The surface we are looking at belongs to the acyl-homoserine-lactone synthase of Rhizobium. It offers an exposed strand edge, a largely hydrophobic helix face beside it, and a rim of loops with several charged side chains. A 90-residue minibinder covers it with a strand and helices of its own.

Here is the target: MMKICIGDSRANAVIMEKIWRFRHQQFVERRGWQALRKSDRREIDQFDHDCAIHFSVLKNDAVIGYSRLLPTVQPHLLSSVYPQIMRGQKWPRSHDVFEWTRWAVASGDERIDGVRVSRVLMIGLMEFCRVAGITSLIGETHPKLINSLRANGWQTHILSEPSIFENELVVPLEVIPSSAPQT

And here is our starting binder: MKVEFVFENPEEYLKNAEELIEELEKEFPEGPRGKAVKRMRRLLEEVRESGKLSGELVLLFGVFRFAMMNAKAYPKHKKKLLDKLEEKFK

Computed backbone of the complex, before any changes:
Amino acid sequence: MMKICIGDSRANAVIMEKIWRFRHQQFVERRGWQALRKSDRREIDQFDHDCAIHFSVLKNDAVIGYSRLLPTVQPHLLSSVYPQIMRGQKWPRSHDVFEWTRWAVASGDERIDGVRVSRVLMIGLMEFCRVAGITSLIGETHPKLINSLRANGWQTHILSEPSIFENELVVPLEVIPSSAPQT
Amino acid sequence: MKVEFVFENPEEYLKNAEELIEELEKEFPEGPRGKAVKRMRRLLEEVRESGKLSGELVLLFGVFRFAMMNAKAYPKHKKKLLDKLEEKFK
């Protein structure tokens, strides 16, 4: 059974505690993002306000996959942390466009019932977007992941050329959930 | 392939759903939005009577909580977000 838990900072405190610790393990301890390190081993940033939406994939009550959606009509990563990757260009900002952030899977090939956790999370995000009326997501990722997004049913539009941010190659893009399965 | 949406604490979920619906009932006692809110109330009562909280209902109330929180944060977008709520319960 493939399950996704929806959380926000006020509605699902039990899962949110697991999420804060999972984010610290993944982004600070595993990926080395030391600016996010906290003594309580919870990774919480200024964008974890009440309008942030948190998605997690659970296996035996443990978080093994995660991502966050941020409203683009509020401060978000692209607008507040690295707007320079847009090179002065505007990007989609509207009540129905969200920023896809903080993607992590416990291991690169983690699976539930033979299905990659990454695929489970993408399918859940796509269904949430359709039901919620979110028309597109913006994100910042390595260009090599674009084909994986397309294979999972996302239409992709590159918003600016790839660039280096903190020693990682990143491209800003807009992704659109498919109205029907593409593959 | 289908993905099931869940809450880890069903009692907390139902309490939060009740708070949301009460807020919507105060704001929209009548009209097309009021009718949509009455359908949400009926769904919540069905969960209470059956004792079953389906993944579909978790997703629906999660979406409505999300829509209401965004309407509070951005009043100029409130109408558009609430129109989406109304359409969902058409």
């Amino acid at each position: 059974m493939m399950k996704i838990c929806i959380g926000d900072s006020r509605a699902n405190a039990v899962i949110m505690e697991k999420i804060w610790r999972f984010r610290h393990q993944q982004f600070v301890e595993r990926r080395g993002w030391q600016a996010l390190r906290k003594s309580d081993r919870r990774e919480i940033d200024q964008f974890d306000h009440d309008c942030a939406i948190h998605f997690s994939v659970l296996k035996n009550d443990a978080v093994i996959g995660y991502s966050r959606l941020l409203p683009t009509v509020q401060p978000h990563l692209l607008s507040s942390v690295y707007p320079q990757i847009m090179r002065g260009q505007k990007w989609p900002r509207s009540h129905d466009v969200f920023e896809w952030t903080r993607w992590a899977v416990a291991s690169g090939d983690e699976r539930i019932d033979g299905v990659r956790v990454s695929r489970v999370l993408m399918i859940g995000l796509m269904e949430f977007c359709r039901v919620a009326g979110i028309t597109s997501l913006i994100g910042e990722t390595h260009p090599k992941l674009i084909n994986s997004l397309r294979a999972n049913g996302w239409q992709t539009h590159i918003l600016s050329e790839p660039s280096i941010f903190e020693n990682e190659l990143v491209v800003p893009l807009e992704v659109i959930p498919s109205s029907a399965p593409q593959t | 392939m289908k993905v099931e949406f869940v809450f880890e604490n069903p009692e907390e979920y139902l309490k939060n759903a009740e708070e949301l619906i009460e807020e919507l009932e105060k704001e929209f006692p009548e009209g097309p939005r009021g009718k949509a809110v009455k359908r949400m109330r009926r769904l919540l009562e069905e969960v209470r009577e059956s004792g079953k909280l389906s993944g579909e209902l978790v997703l629906l109330f999660g979406v409505f909580r999300f829509a209401m929180m965004n309407a509070k944060a951005y009043p100029k977008h409130k109408k558009k977000l609430l129109d989406k709520l109304e359409e969902k319960f058409k």

Every structure and outcome here comes from a model's prediction, with no experiment behind it. Edits are always in the binder, and we compare each mutant with the reference, the best design so far.

## Mutant 1: R65A+Y74K

We begin with R65, which forms a salt bridge from helix 3 to target D8, and Y74, a loop residue against target V73. The binder bearing R65A+Y74K is predicted to stick far worse than the reference. No reliable pose emerges. Losing the bridge may matter, but so may losing the ring.

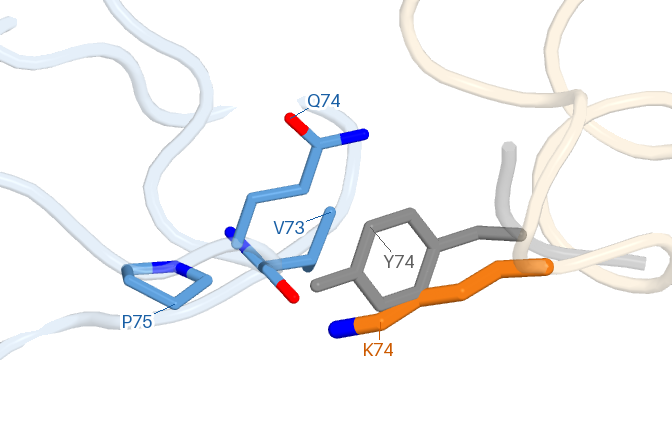
Y74K, laid onto the reference pose by target V73, Q74 and P75, with the old side chain gray, the new orange and target residues blue. In every panel, a dashed line is a polar contact in that particular model; the text follows the consensus of the predictions, so the two can differ.

## Mutant 2: F5L+F66N

F5, on the binder's strand, sits among target I4, I6, G124 and E127, while F66, on helix 3, meets target I53 and F98. Carrying F5L+F66N, the modelled complex appears less stable. Its geometry is uncertain, but smaller side chains probably cover these greasy patches less well.

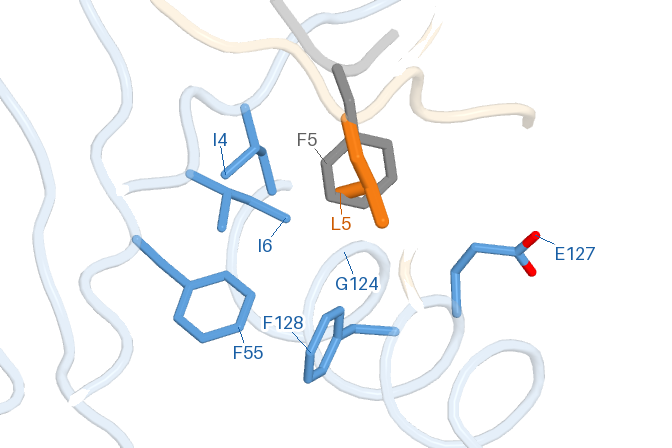
F5L among target I4, I6, F55 and F128.

## Mutant 3: E8D+K84E

Loop residue E8 touches target V14 and pairs with target K18; K84, on helix 4, rests on target G133. With E8D+K84E in place, predicted binding is weaker than for the reference. We have no dependable structure, and cannot separate the shortened acid from the reversed charge.

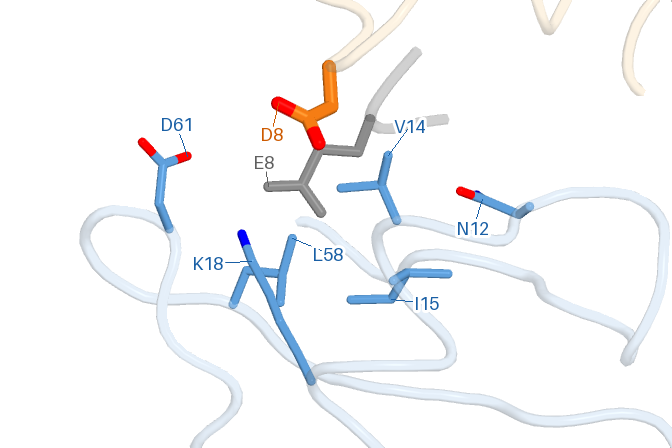
E8D, laid onto the reference pose near target V14, K18 and D61.

## Mutant 4: R65S+F66Q

Now two neighbours change: R65, the partner of target D8, and F66, the ring against target I53. With R65S+F66Q in place, computed binding falls sharply. The new contacts are unresolved, though these neutral polar groups likely replace neither the charge nor the hydrophobic surface.

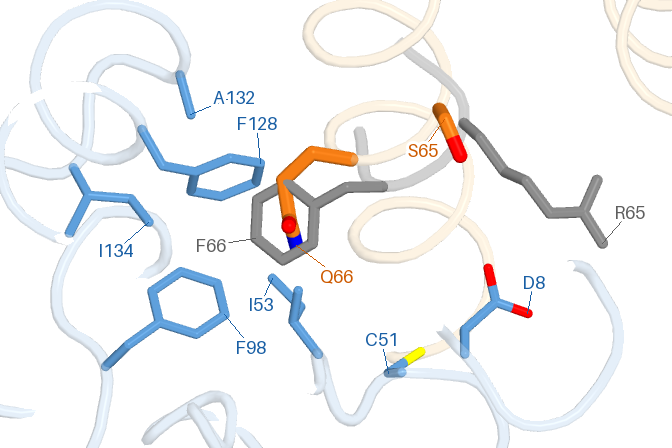
R65S+F66Q, laid onto the reference pose by target D8, I53 and F98.

## Mutant 5: L59F+R65L

On helix 3, L59 leans on target F128 and V131, and R65 reaches target D8. The binder bearing L59F+R65L is expected to stick much less well. It finds no convincing placement; leucine cannot form the salt bridge, and the ring may crowd the target helix.

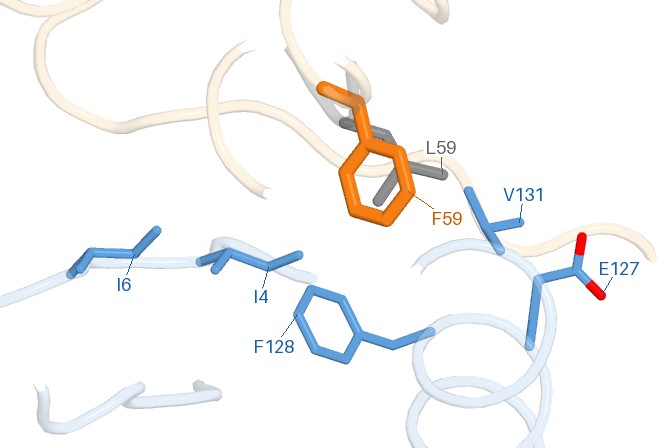
L59F beside target E127, F128 and V131.

## Mutant 6: M69A+K84V

M69, on helix 3, lies against target D50, and K84 against target G133. Carrying M69A+K84V, the modelled complex appears far more stable, and this becomes our reference. A69 just grazes target D50 and C51, V84 keeps target G133, and binder F66 trades target F98 for A52. Perhaps trimming methionine lets the helix settle, but either edit could be responsible.

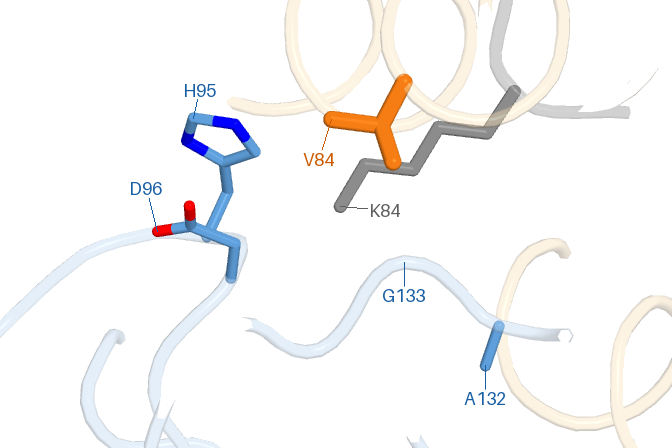
K84V near target H95 and G133.

## Mutant 7: F66T+Y74V

In this reference, F66 covers target C51, A52 and I53, and Y74 touches target Q74. With F66T+Y74V in place, predicted binding is far weaker. T66 retains only target C51, and V74 makes no lasting contact, suggesting that these short, branched side chains lack the reach.

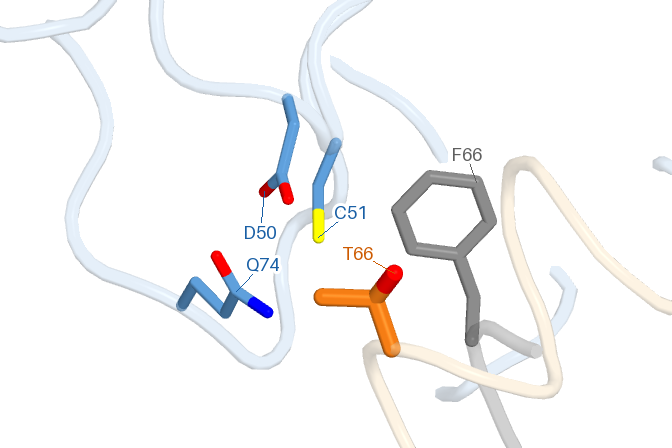
F66T by target D50, C51 and Q74, with the old binder laid onto the new pose.

## Mutant 8: N16Q+K88A

N16, on helix 1, touches target A11. K88, on helix 4, hydrogen-bonds to the backbone of target R130 and lies along target V131 and G133. With N16Q+K88A in place, computed binding drops steeply. Q16 gains a hydrogen bond to target R10, but A88 loses touch, so the new bond may be poor compensation.

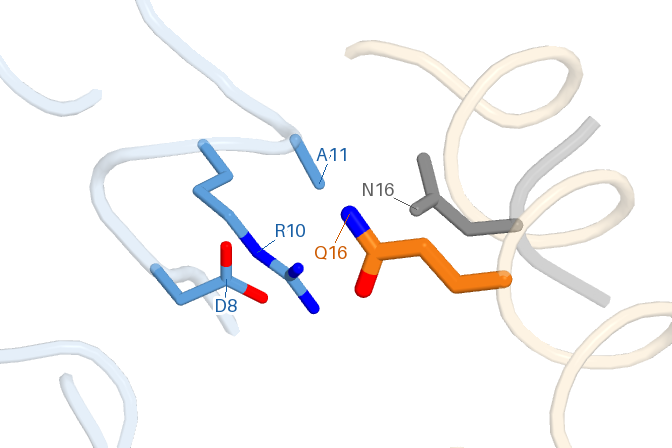
N16Q by target D8, R10 and A11, with the old binder laid onto the new pose.

## Mutant 9: E12D+K88Y

E12, on helix 1, also meets target A11, while K88 holds the backbone of target R130. The binder bearing E12D+K88Y is predicted to stick far worse. D12 keeps its contact and Y88 has no steady partner, which points toward the lysine without isolating it.

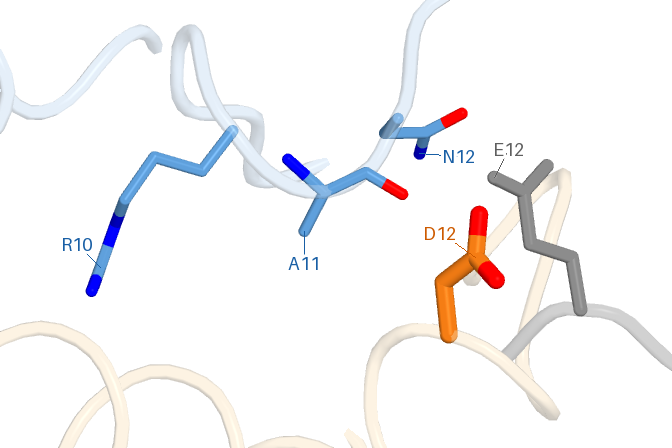
E12D beside target R10, A11 and N12.

## Mutant 10: E8I+K88A

Here we exchange two charged residues, E8 by target V14 and K18, and K88 by target R130 and V131. Carrying E8I+K88A, the modelled complex appears much less stable. The pose is unreliable, but alanine cannot supply lysine's side-chain hydrogen bond, which plausibly contributes.

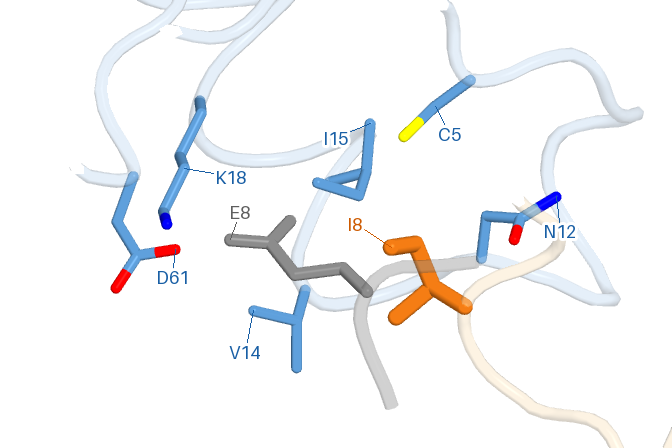
E8I near target V14, I15 and K18.

## Mutant 11: F7Y+V58L

F7, just past the binder's strand, rests on target A11 and N12; V58, on helix 3, skims target I6. With F7Y+V58L in place, expected binding is far weaker. Y7 now meets target I6, and L58 makes no persistent contact. Added bulk at either position may disturb the fit.

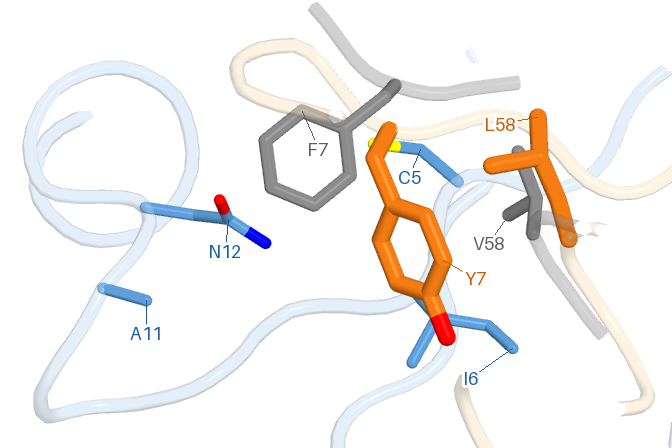
F7Y+V58L with target C5, I6, A11 and N12.

## Mutant 12: N70W+L81N

N70, on helix 3, nestles against target C51 and P71, and L81, on helix 4, against target H95. With N70W+L81N in place, predicted binding falls a long way. Lacking a trustworthy pose, we can only suspect that tryptophan is too large or asparagine too polar.

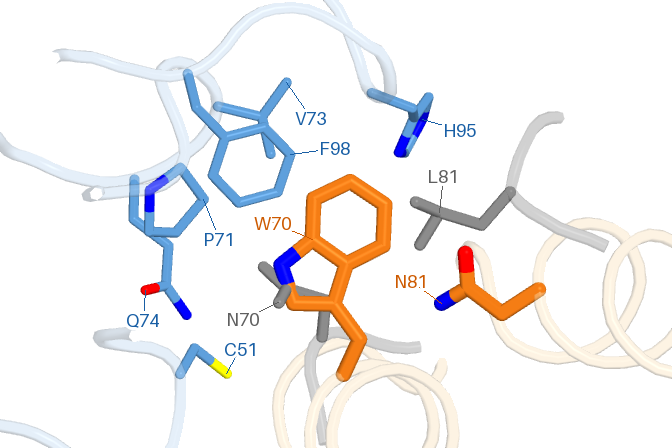
N70W+L81N near target C51, P71 and H95.

## Mutant 13: F5R+E19F

F5 fills the space between target I4, I6 and G124, whereas E19, on helix 1, has no regular partner. The binder bearing F5R+E19F is computed to stick far worse. No clear arrangement results; burying a charge among hydrophobic groups is the likely cost.

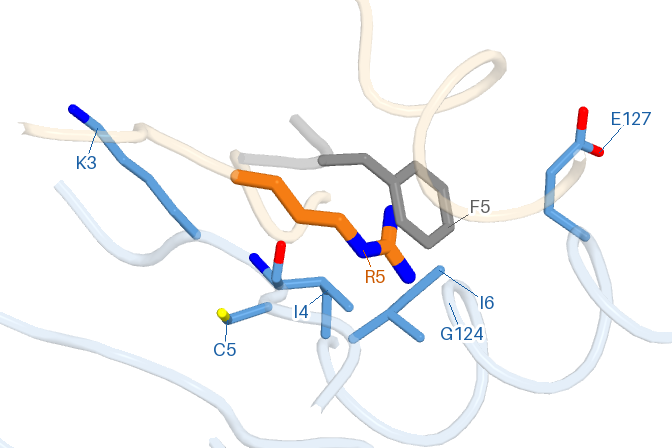
F5R, laid onto the reference pose among target I4, I6, G124 and E127.

## Mutant 14: R65K+K88L

R65 pairs with target D8, and K88 bonds to the backbone of target R130. Carrying R65K+K88L, the predicted complex appears far less stable. We cannot place it reliably, but both polar links may suffer: lysine lacks arginine's forked head, and leucine's side chain donates no hydrogen bond.

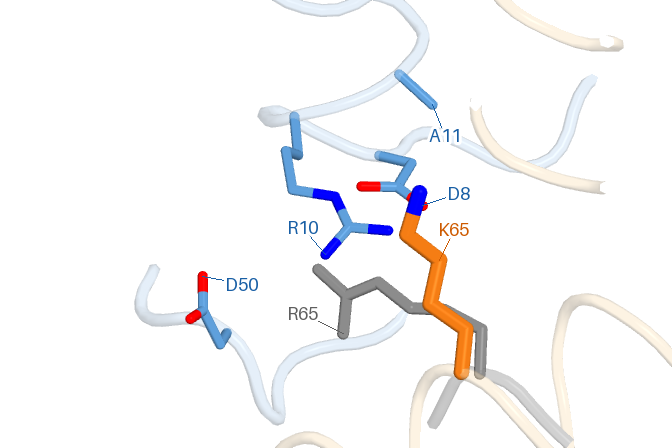
R65K, laid onto the reference pose by target D8, R10 and D50.

## Mutant 15: E8A+R65K

Consider two salt bridges, E8 to target K18 and R65 to target D8. With E8A+R65K in place, modelled binding is much weaker. A8 touches target I15, while K65 misses the acid and sits near target R10, a like charge. Positive charge alone seems insufficient here, though the alanine may share the blame.

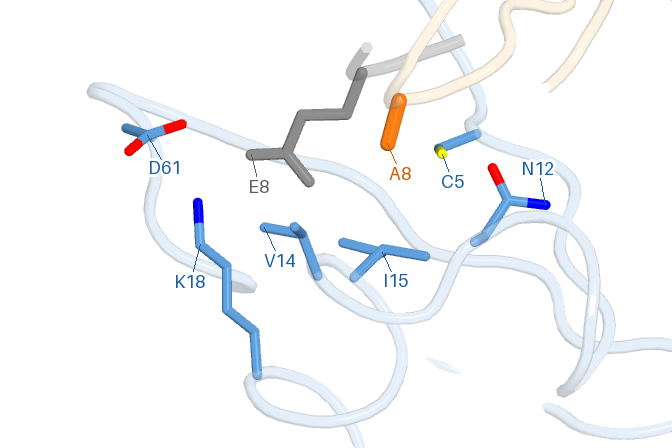
E8A beside target V14, I15 and K18.

## Mutant 16: L60R+R65M

Along helix 3, L60 only brushes target V131, and R65 engages target D8. With L60R+R65M in place, predicted binding falls. R60 finds no stable contact and M65 hardly reaches target D8 and R10, so the missing bridge is again a reasonable suspect.

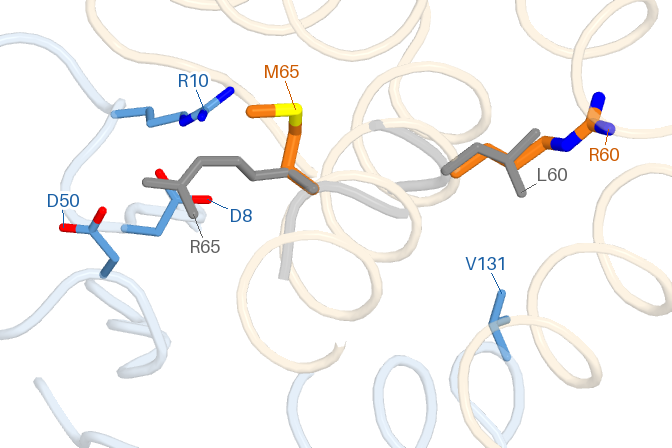
L60R+R65M with target D8, R10, D50 and V131.

## Mutant 17: N16F+V63I

N16 touches target A11, and V63, on helix 3, tucks against target F128, V131 and A132. The binder bearing N16F+V63I is expected to stick far worse. F16 lies on target R10, while I63 loses all of valine's contacts. Possibly this spot has no room for an extra carbon.

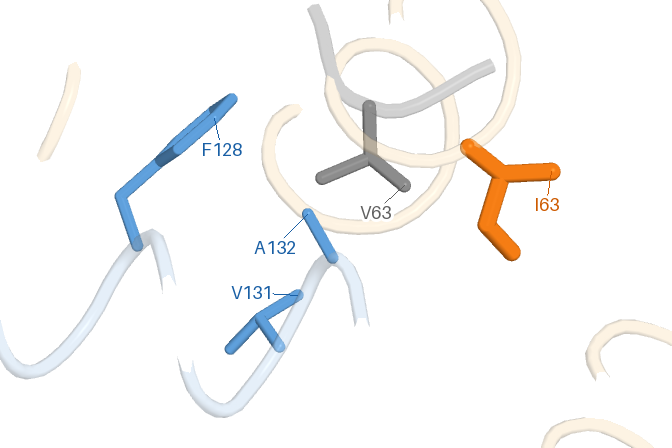
V63I by target F128, V131 and A132.

## Mutant 18: F7V+K80D

F7 lies on target A11 and N12, and K80, on helix 4, on target H95. Carrying F7V+K80D, the modelled complex appears more stable, and we keep both edits. V7 lightly touches target C5 and I6, D80 stays on target H95, and the binder's first residues gain contacts with target M1 and M2. A smaller residue may help the strand seat, or an acid may suit the histidine.

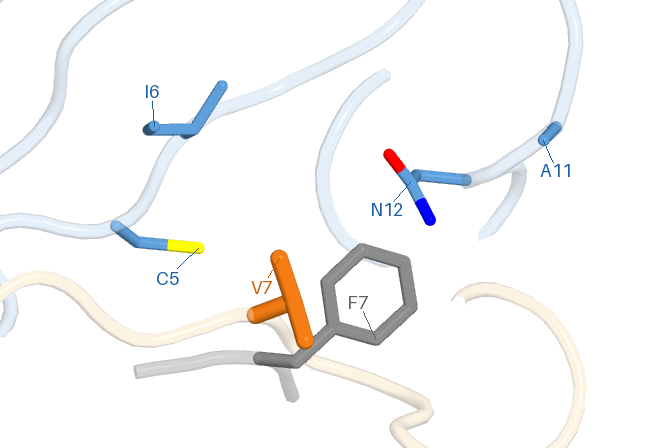
F7V near target C5, I6, A11 and N12.

## What this target wants

Our best design carries F7V+M69A+K80D+K84V and is predicted, with a well-defined interface, to bind far better than the start.

Its sequence is: MKVEFVVENPEEYLKNAEELIEELEKEFPEGPRGKAVKRMRRLLEEVRESGKLSGELVLLFGVFRFAMANAKAYPKHKKDLLDVLEEKFK

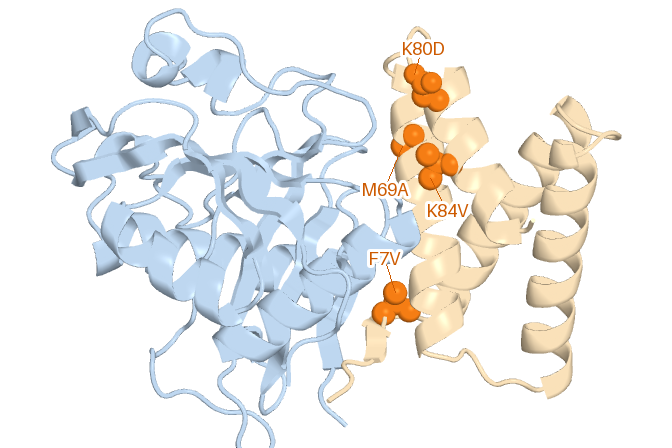
The whole final complex, with the target pale blue, the binder pale orange and side chains that differ from the start as orange spheres.

Because the edits come in pairs, our lessons about single positions are inferences. The predictions favor a binder strand whose E4 and V6 pair, backbone to backbone, with target M2, I4 and I6. Around it they favor fitted hydrophobic groups: F5 between the target's strand and helix, F66 on target A52 and I53, and L59 and V63 against target F128 and V131.

At the rim, they favor binder R65 for target D8, K88 for the backbone around target R130 and V131, a compact N70 by target C51, and Y74 and L81 against the target's loops. Binder E8 is worth keeping beside target V14 and I15, although the best design does without its salt bridge. Small side chains are favored at binder positions 7 and 69, alongside D80 and V84.

What the predictions advise against, in the binder, is shrinking the rings at 5 and 66 or making them polar, adding bulk at 7, 59, 63 or 70, and replacing R65 or K88.